# Shaping a minibinder against *Ditylenchus dipsaci* thioredoxin

The target was thioredoxin, a small redox protein, from the nematode *Ditylenchus dipsaci*.

Target sequence: MVVLEPKDTDEFEKILKNASKSKQMVVVDFFATWCGPCRMMGPKFHKMAEQYAEMIFVKLDVEEHEELVGEYDVKVMPTFVFIKNNDQVEMIEGNNEADLRAALEKHHK

The starting design was a helical minibinder of 92 residues: GPTERERELAEARRRFREQKPRAEDLLAKLLAVRAAGRADDFILDVIAMLKFKLRIAKIAERGDDRALESFVALYEAHGREFGLDEIARALN

Co-folded model of the target and the binder:
């Protein structure tokens, strides 16, 4: 599965709406290009998208998505948010690959 | 509590507003360095951080408290190492 990079809130909300109709989990990576830990996790996030193809993977550059950064209360990078039926069901803060993988395993069933 | 949150946001608004002109000046200088083909990876990161700092100033001006709180926290977690004084000294 290709990692999606919506341009704005409207595109992101369309992704959430379609995922809700398909009963799919959405996993969001909030990042910035100048953030070292984000650079380390980025390739791993893309590989996870291939491994958990039933889920929808999204990357959001915090500088292009100010409204969503506030809405999801993002305070450290990277932050990974799991969304099911338009509801945040989990948040993993930092470059914590083990916790991210555990959350993916927990929710892919 | 709410009073402390309100004080922190007000302080952040003053801080980023007061720093805006200097951040704009430093950014313009670094963008000229990049345009001349002389920006290494460090300079590119500083450019990105100055743009991030100016974005916080914009958020503060429009009064979006949720975005402001998040972006200030992001700056505190990731942006302190690129202070304006350090950047100015590196350019001189």
């Amino acid at each position: 599965m290709v990692v999606l990079e919506p341009k704005d809130t409207d595109e992101f909300e369309k992704i959430l709406k379609n995922a809700s109709k398909s009963k799919q989990m959405v996993v969001v990576d909030f990042f910035a290009t100048w953030c070292g830990p984000c650079r380390m996790m980025g390739p791993k996030f893309h590989k996870m998208a291939e491994q958990y193809a039933e889920m929808i993977f999204v990357k959001l550059d915090v500088e292009e998505h100010e409204e969503l950064v506030g809405e999801y209360d993002v305070k450290v990078m990277p932050t990974f948010v799991f969304i099911k039926n338009n509801d945040q069901v989990e948040m993993i803060e930092g470059n914590n690959e083990a916790d991210l993988r555990a959350a993916l395993e927990k929710h892919h069933k | 509590g709410p009073t402390e949150r309100e004080r922190e946001l007000a302080e952040a608004r003053r801080r980023f507003r007061e720093q805006k002109p200097r951040a704009e000046d430093l950014l313009a200088k670094l963008l000229a360095v990049r345009a001349a083909g002389r920006a290494d990876d460090f300079i590119l990161d500083v450019i990105a951080m100055l743009k991030f700092k100016l974005r916080i100033a914009k958020i503060a001006e429009r009064g979006d408290d949720r975005a402001l709180e998040s972006f200030v926290a992001l700056y505190e977690a990731h942006g302190r190492e690129f202070g304006l004084d350090e950047i100015a000294r590196a350019l001189n």

The site on the target combined helical residues (Val62, Glu63, Glu66, Val69 and Gly70) with loop residues (Trp34 and the stretch from Asp73 to Met77). The binder faced it with helices 2 and 3.

All structures and binding outcomes here were computed, and none was measured. Each mutant was built on and compared with the template, the best design up to that point. Mutated positions always belong to the binder.

## Methionine in place of Phe52, leucine in place of Ala67

Predicted binding was weaker. Met52, on helix 2, kept the phenylalanine's contacts with target Trp34 and Glu63, while Leu67, on helix 3, rested against target Glu66, which alanine had only grazed. Elsewhere, binder Met49 lost target Trp34, and binder Ser70 lost its packing and backbone hydrogen bond with target Val69. Either mutation could have unsettled the fit.

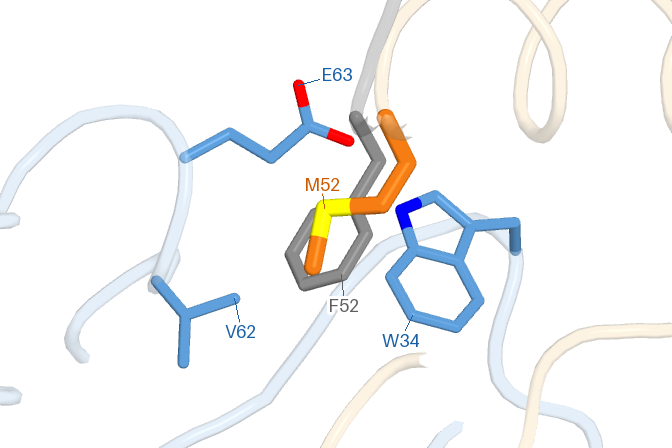
Methionine in place of Phe52 near target Trp34, Val62 and Glu63, with the old side chain gray, the new one orange and target residues blue. Here and below, any dashes link polar atoms that lie close in one sampled model; the text goes by what most predictions agree on, which may be fewer bonds.

## Tyrosine in place of Ala48, aspartate in place of Ile59

The calculation strongly disfavored this helix 2 pair and found no reliable binding arrangement. Ala48 had sat against target Trp34, where tyrosine may have been too bulky. Ile59 had leaned on target Glu66, which an aspartate could repel.

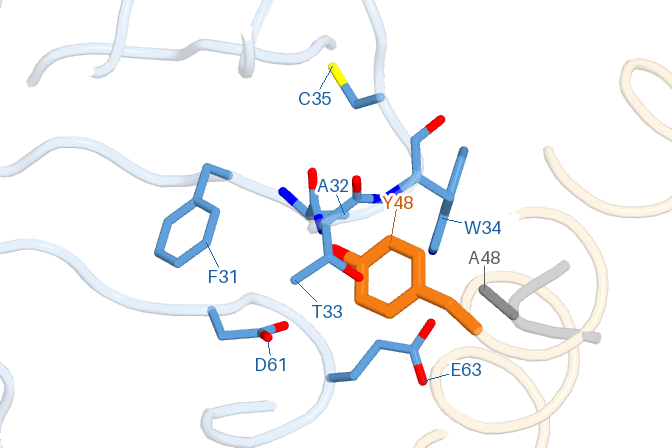
Tyrosine in place of Ala48, overlaid on the template's pose, near target Thr33, Trp34 and Cys35.

## Tyrosine in place of Phe52, valine in place of Phe71

This mutant was predicted to be highly deleterious, and its placement became uncertain. Phe71, on helix 3, had covered target Val62, Glu66 and Val69, a patch that valine was probably too short to fill. The hydroxyl added at position 52 may also have contributed.

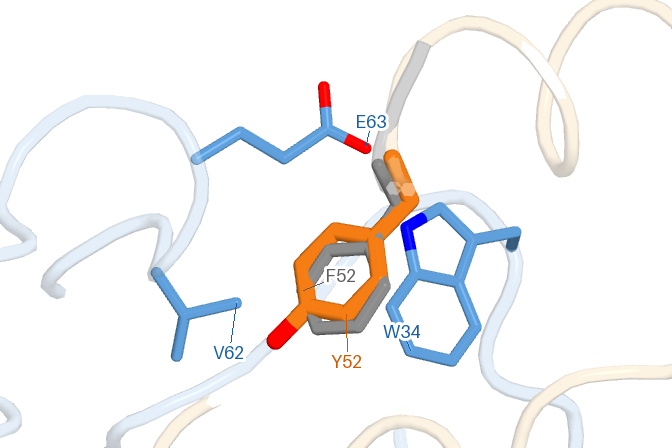
Tyrosine in place of Phe52 near target Trp34, Val62 and Glu63.

## Leucine in place of Glu69, arginine in place of Leu74

Predicted binding was much weaker, with no trustworthy model of the complex. On helix 3, Glu69 had formed a salt bridge with target Lys75, and Leu74 had nestled against the target loop from Val74 to Met77. Removing that charge partner and putting a positive charge among greasy side chains were both plausible causes.

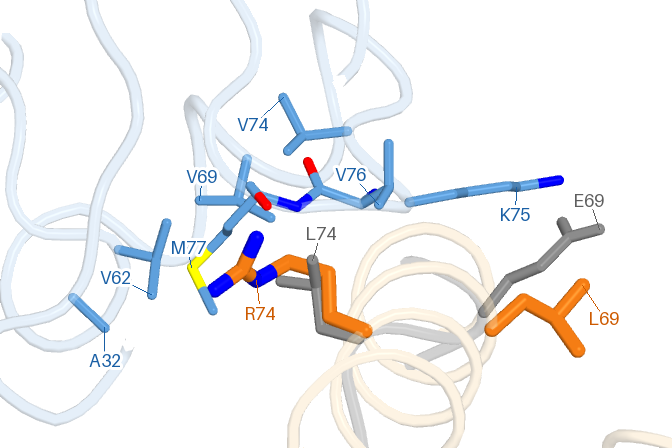
Arginine in place of Leu74 and leucine in place of Glu69, overlaid on the template's pose, near target Val74 to Met77.

## Asparagine in place of Ser70, leucine in place of Phe71

These helix 3 mutations were expected to hurt badly, and the binder could not be placed with confidence. Ser70 had hydrogen-bonded to the backbone of target Val69 and Val74, a close fit that asparagine might not reproduce. Leucine kept position 71 hydrophobic but lacked the broad ring.

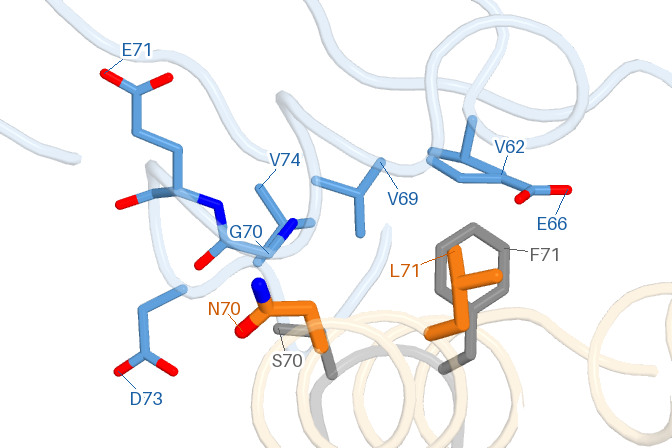
Asparagine in place of Ser70 and leucine in place of Phe71, overlaid on the template's pose, near target Val62, Glu66, Val69 and Val74.

## Histidine in place of Phe52, methionine in place of Arg62

The pair was predicted to be harmful. His52 preserved the packing against target Trp34 and Glu63 and added a hydrogen bond to the latter. However, Met62 gave up the salt bridge from helix 2 to target Glu66, and binder Met49 slipped off target Trp34. These losses may have outweighed the new bond.

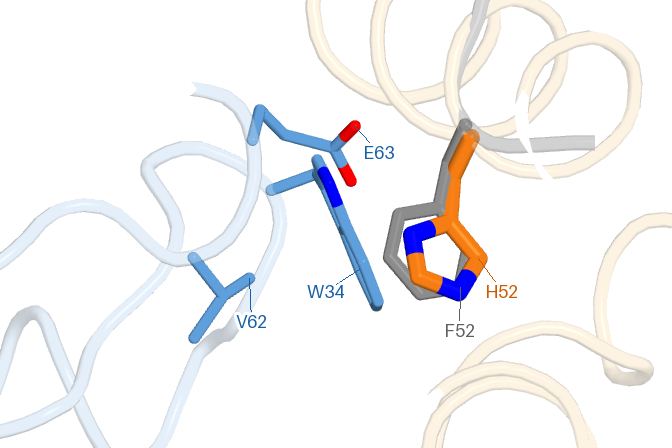
Histidine in place of Phe52 near target Trp34, Val62 and Glu63.

## Glutamine in place of Phe71

This single mutation was strongly disfavored by the calculation, leaving no dependable pose. A flexible, polar amide was presumably a poor cover for target Val62 and Val69. With nothing else changed, the result showed how heavily the modeled interface relied on this phenylalanine.

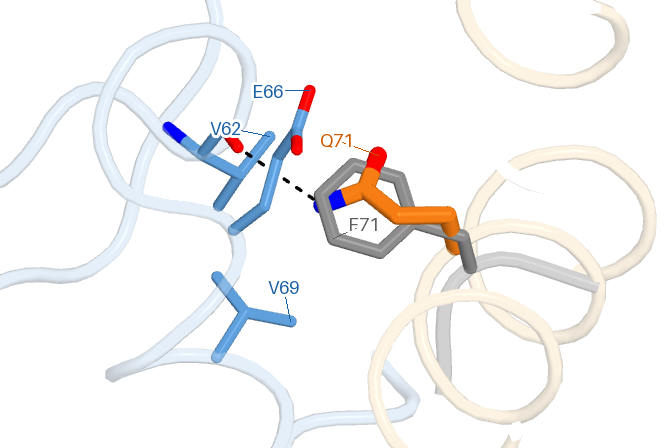
Glutamine in place of Phe71 near target Val62, Glu66 and Val69.

## Methionine in place of Lys51, valine in place of Arg55

Together these helix 2 mutations were predicted to be neutral, and the template stayed. Position 51 made no lasting target contact in either form. Val55 still lay against target Glu63 and Glu66, but lost arginine's salt bridges to both and its hydrogen bond to the Glu63 backbone. Binder Lys58 picked up a salt bridge with target Glu66, perhaps compensating.

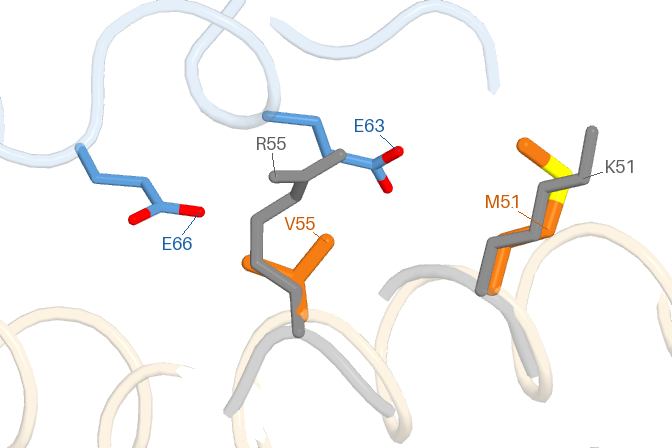
Valine in place of Arg55 and methionine in place of Lys51, with target Glu63 and Glu66.

## Lysine in place of Arg66

Predicted binding was essentially unchanged, so the mutation was not kept. Arg66, on helix 3, had packed against target Gly70 and Glu71 and hydrogen-bonded to their backbone. Lysine retained only the Gly70 packing, suggesting that those bonds added little.

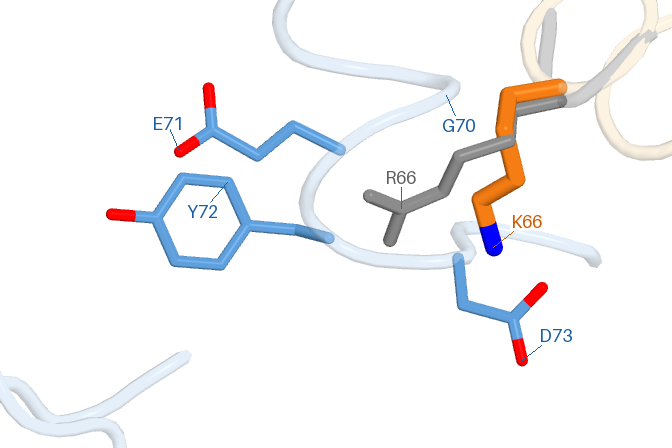
Lysine in place of Arg66 near target Gly70 to Asp73.

## Proline in place of Arg66, glycine in place of Ala77

The calculation disfavored this mutant. Pro66 touched only target Gly70, as lysine had. Gly77 lost alanine's faint contact with target Lys75 and Val76, and binder Met49 left target Trp34. Proline and glycine can both destabilize helices, so helix 3 may have suffered.

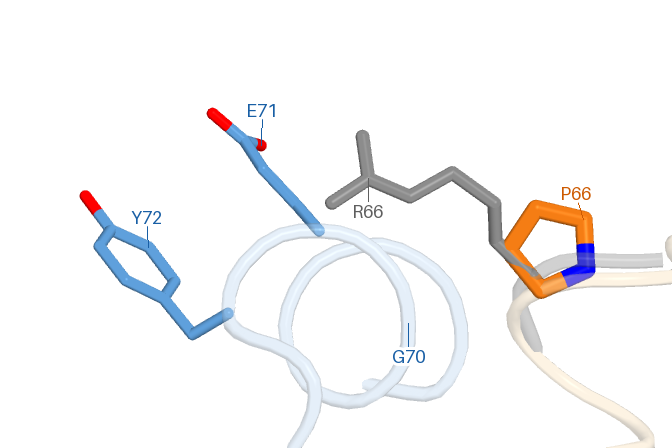
Proline in place of Arg66 near target Gly70, Glu71 and Tyr72.

## Lysine in place of Arg66, valine in place of Ala77

Predicted binding was stronger, and this mutant became the template. Lys66 again kept only the contact with target Gly70. Since that mutation alone had been neutral, the gain probably came from Val77 or from the combination. Valine merely brushed target Lys75 and Val76, as alanine had, so the contacts offered no explanation.

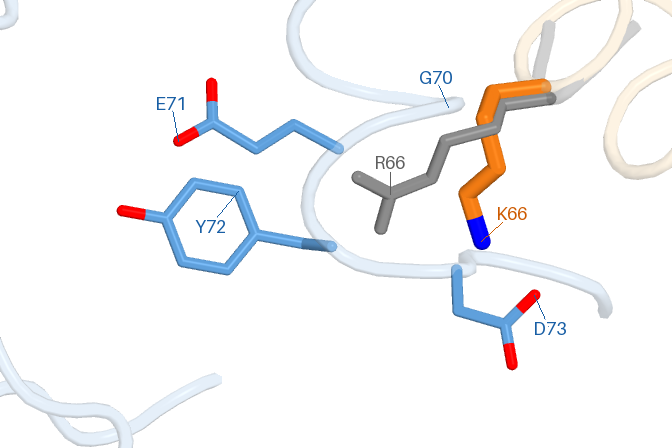
Lysine in place of Arg66 beside target Gly70, Glu71, Tyr72 and Asp73.

## Lysine in place of Val77

This mutation was predicted to be beneficial and was carried forward. Lys77 lost the light touch on target Val76 and only skimmed target Lys75. Lysine suits helices and exposed positions better than valine does, but no new contact accounted for the gain.

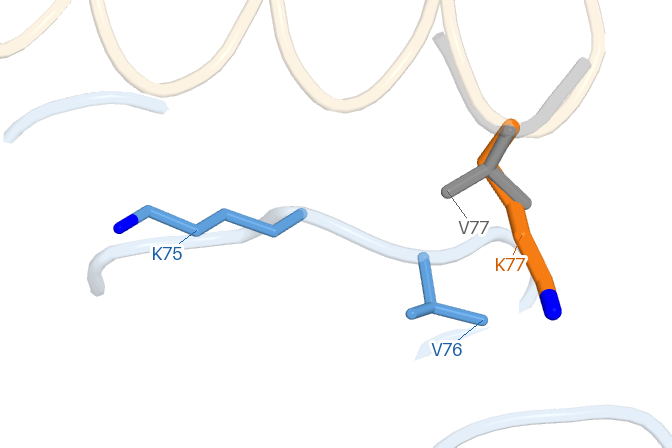
Lysine in place of Val77 near target Lys75 and Val76.

## Methionine in place of Asp64, methionine in place of Phe71

Predicted binding fell sharply, and no convincing pose emerged. Asp64 lay in a binder loop without a stable target contact, although it may have supported the fold. Given the earlier results, the likelier cause was losing the ring over target Val62, Glu66 and Val69.

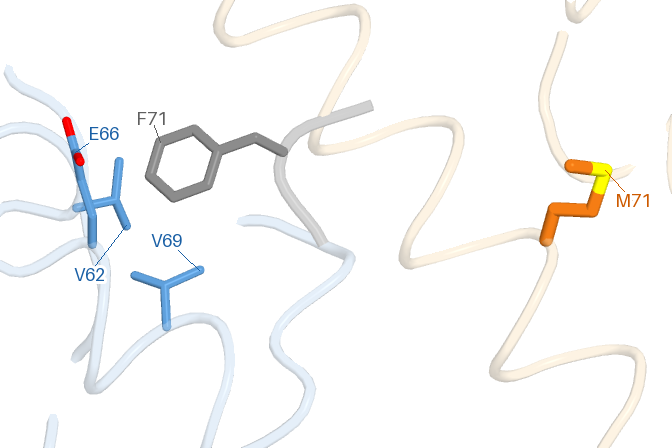
Methionine in place of Phe71, overlaid on the template's pose, near target Val62, Glu66 and Val69.

## Leucine in place of Arg55, isoleucine in place of Leu74

The pair was predicted to be helpful, and both mutations entered the template. Leu55 shed arginine's salt bridges and hydrogen bond but still packed against target Glu63 and Glu66, whose carbon stems can accept a nonpolar neighbor. Leu74 had contacted target Lys75, Val76 and Met77 in this template, and isoleucine traded Val76 for target Val74. A better fit at either position could have explained the gain.

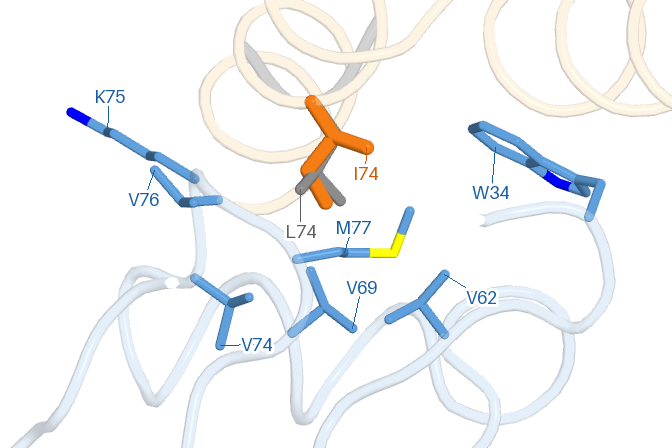
Isoleucine in place of Leu74 near target Trp34, Val62, Val69 and Val74 to Met77.

## Alanine in place of Leu30

This mutation was expected to hurt and was dropped. Neither residue, on helix 1, made a persistent target contact, so the interface did not explain the result. Leucine may have helped hold the binder's helices together.

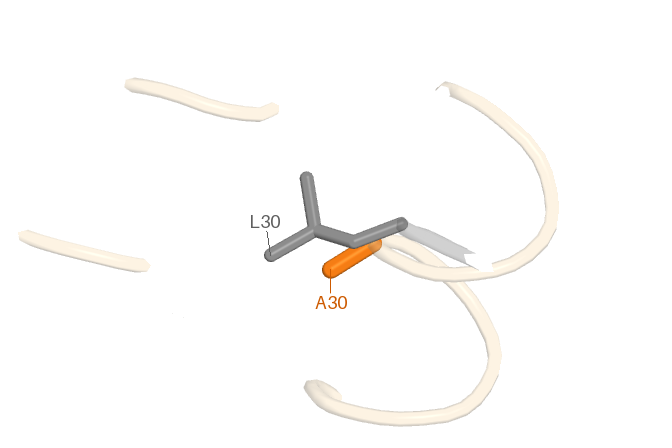
Alanine in place of Leu30, with no target residue close enough to be drawn.

## Leucine in place of Met49

Predicted binding was weaker, and the template kept its methionine. Met49, on helix 2, had packed against target Trp34, whereas leucine made no sustained target contact. The longer, unbranched side chain was probably better able to reach the indole ring.

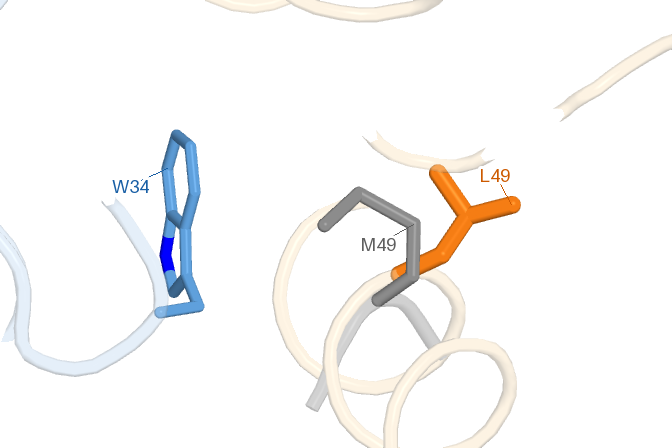
Leucine in place of Met49 near target Trp34.

## The resulting design

The best design carried leucine in place of Arg55, lysine in place of Arg66, isoleucine in place of Leu74 and lysine in place of Ala77. Its predicted binding was far stronger than the starting design's, and its interface was modeled with confidence.

Final sequence: GPTERERELAEARRRFREQKPRAEDLLAKLLAVRAAGRADDFILDVIAMLKFKLLIAKIAERGDDKALESFVAIYEKHGREFGLDEIARALN

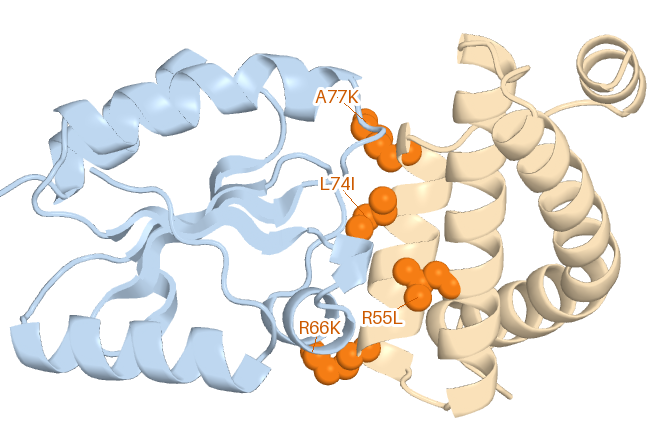
The whole final complex, with the target pale blue, the binder pale orange and side chains that differ from the start as orange spheres.

## What this target wants from a binder

The predictions favored phenylalanine at binder position 71, over target Val62 and Val69. Every mutant that replaced it lost a reliable pose, although only glutamine was tested alone. Around target Trp34, they favored the long Met49, accompanied by small Ala48 and aromatic Phe52. Hydrophobic Ile74 fitted along the target loop, and nonpolar Leu55 and Ile59 lay against the target's glutamates.

The best design also retained binder Arg62 and Glu69 as charge partners for target Glu66 and Lys75, and binder Ser70 and His78 as hydrogen-bond partners for the target backbone. None was tested alone. The original arginines at binder positions 55 and 66 appeared dispensable, and lysine was preferred at the peripheral position 77.

The calculation argued against replacing binder Phe71, shortening Met49 or trimming Leu30. Paired mutations suggested, less firmly, avoiding bulk at binder position 48, an acid at 59, a positive charge at 74, and proline or glycine in helix 3.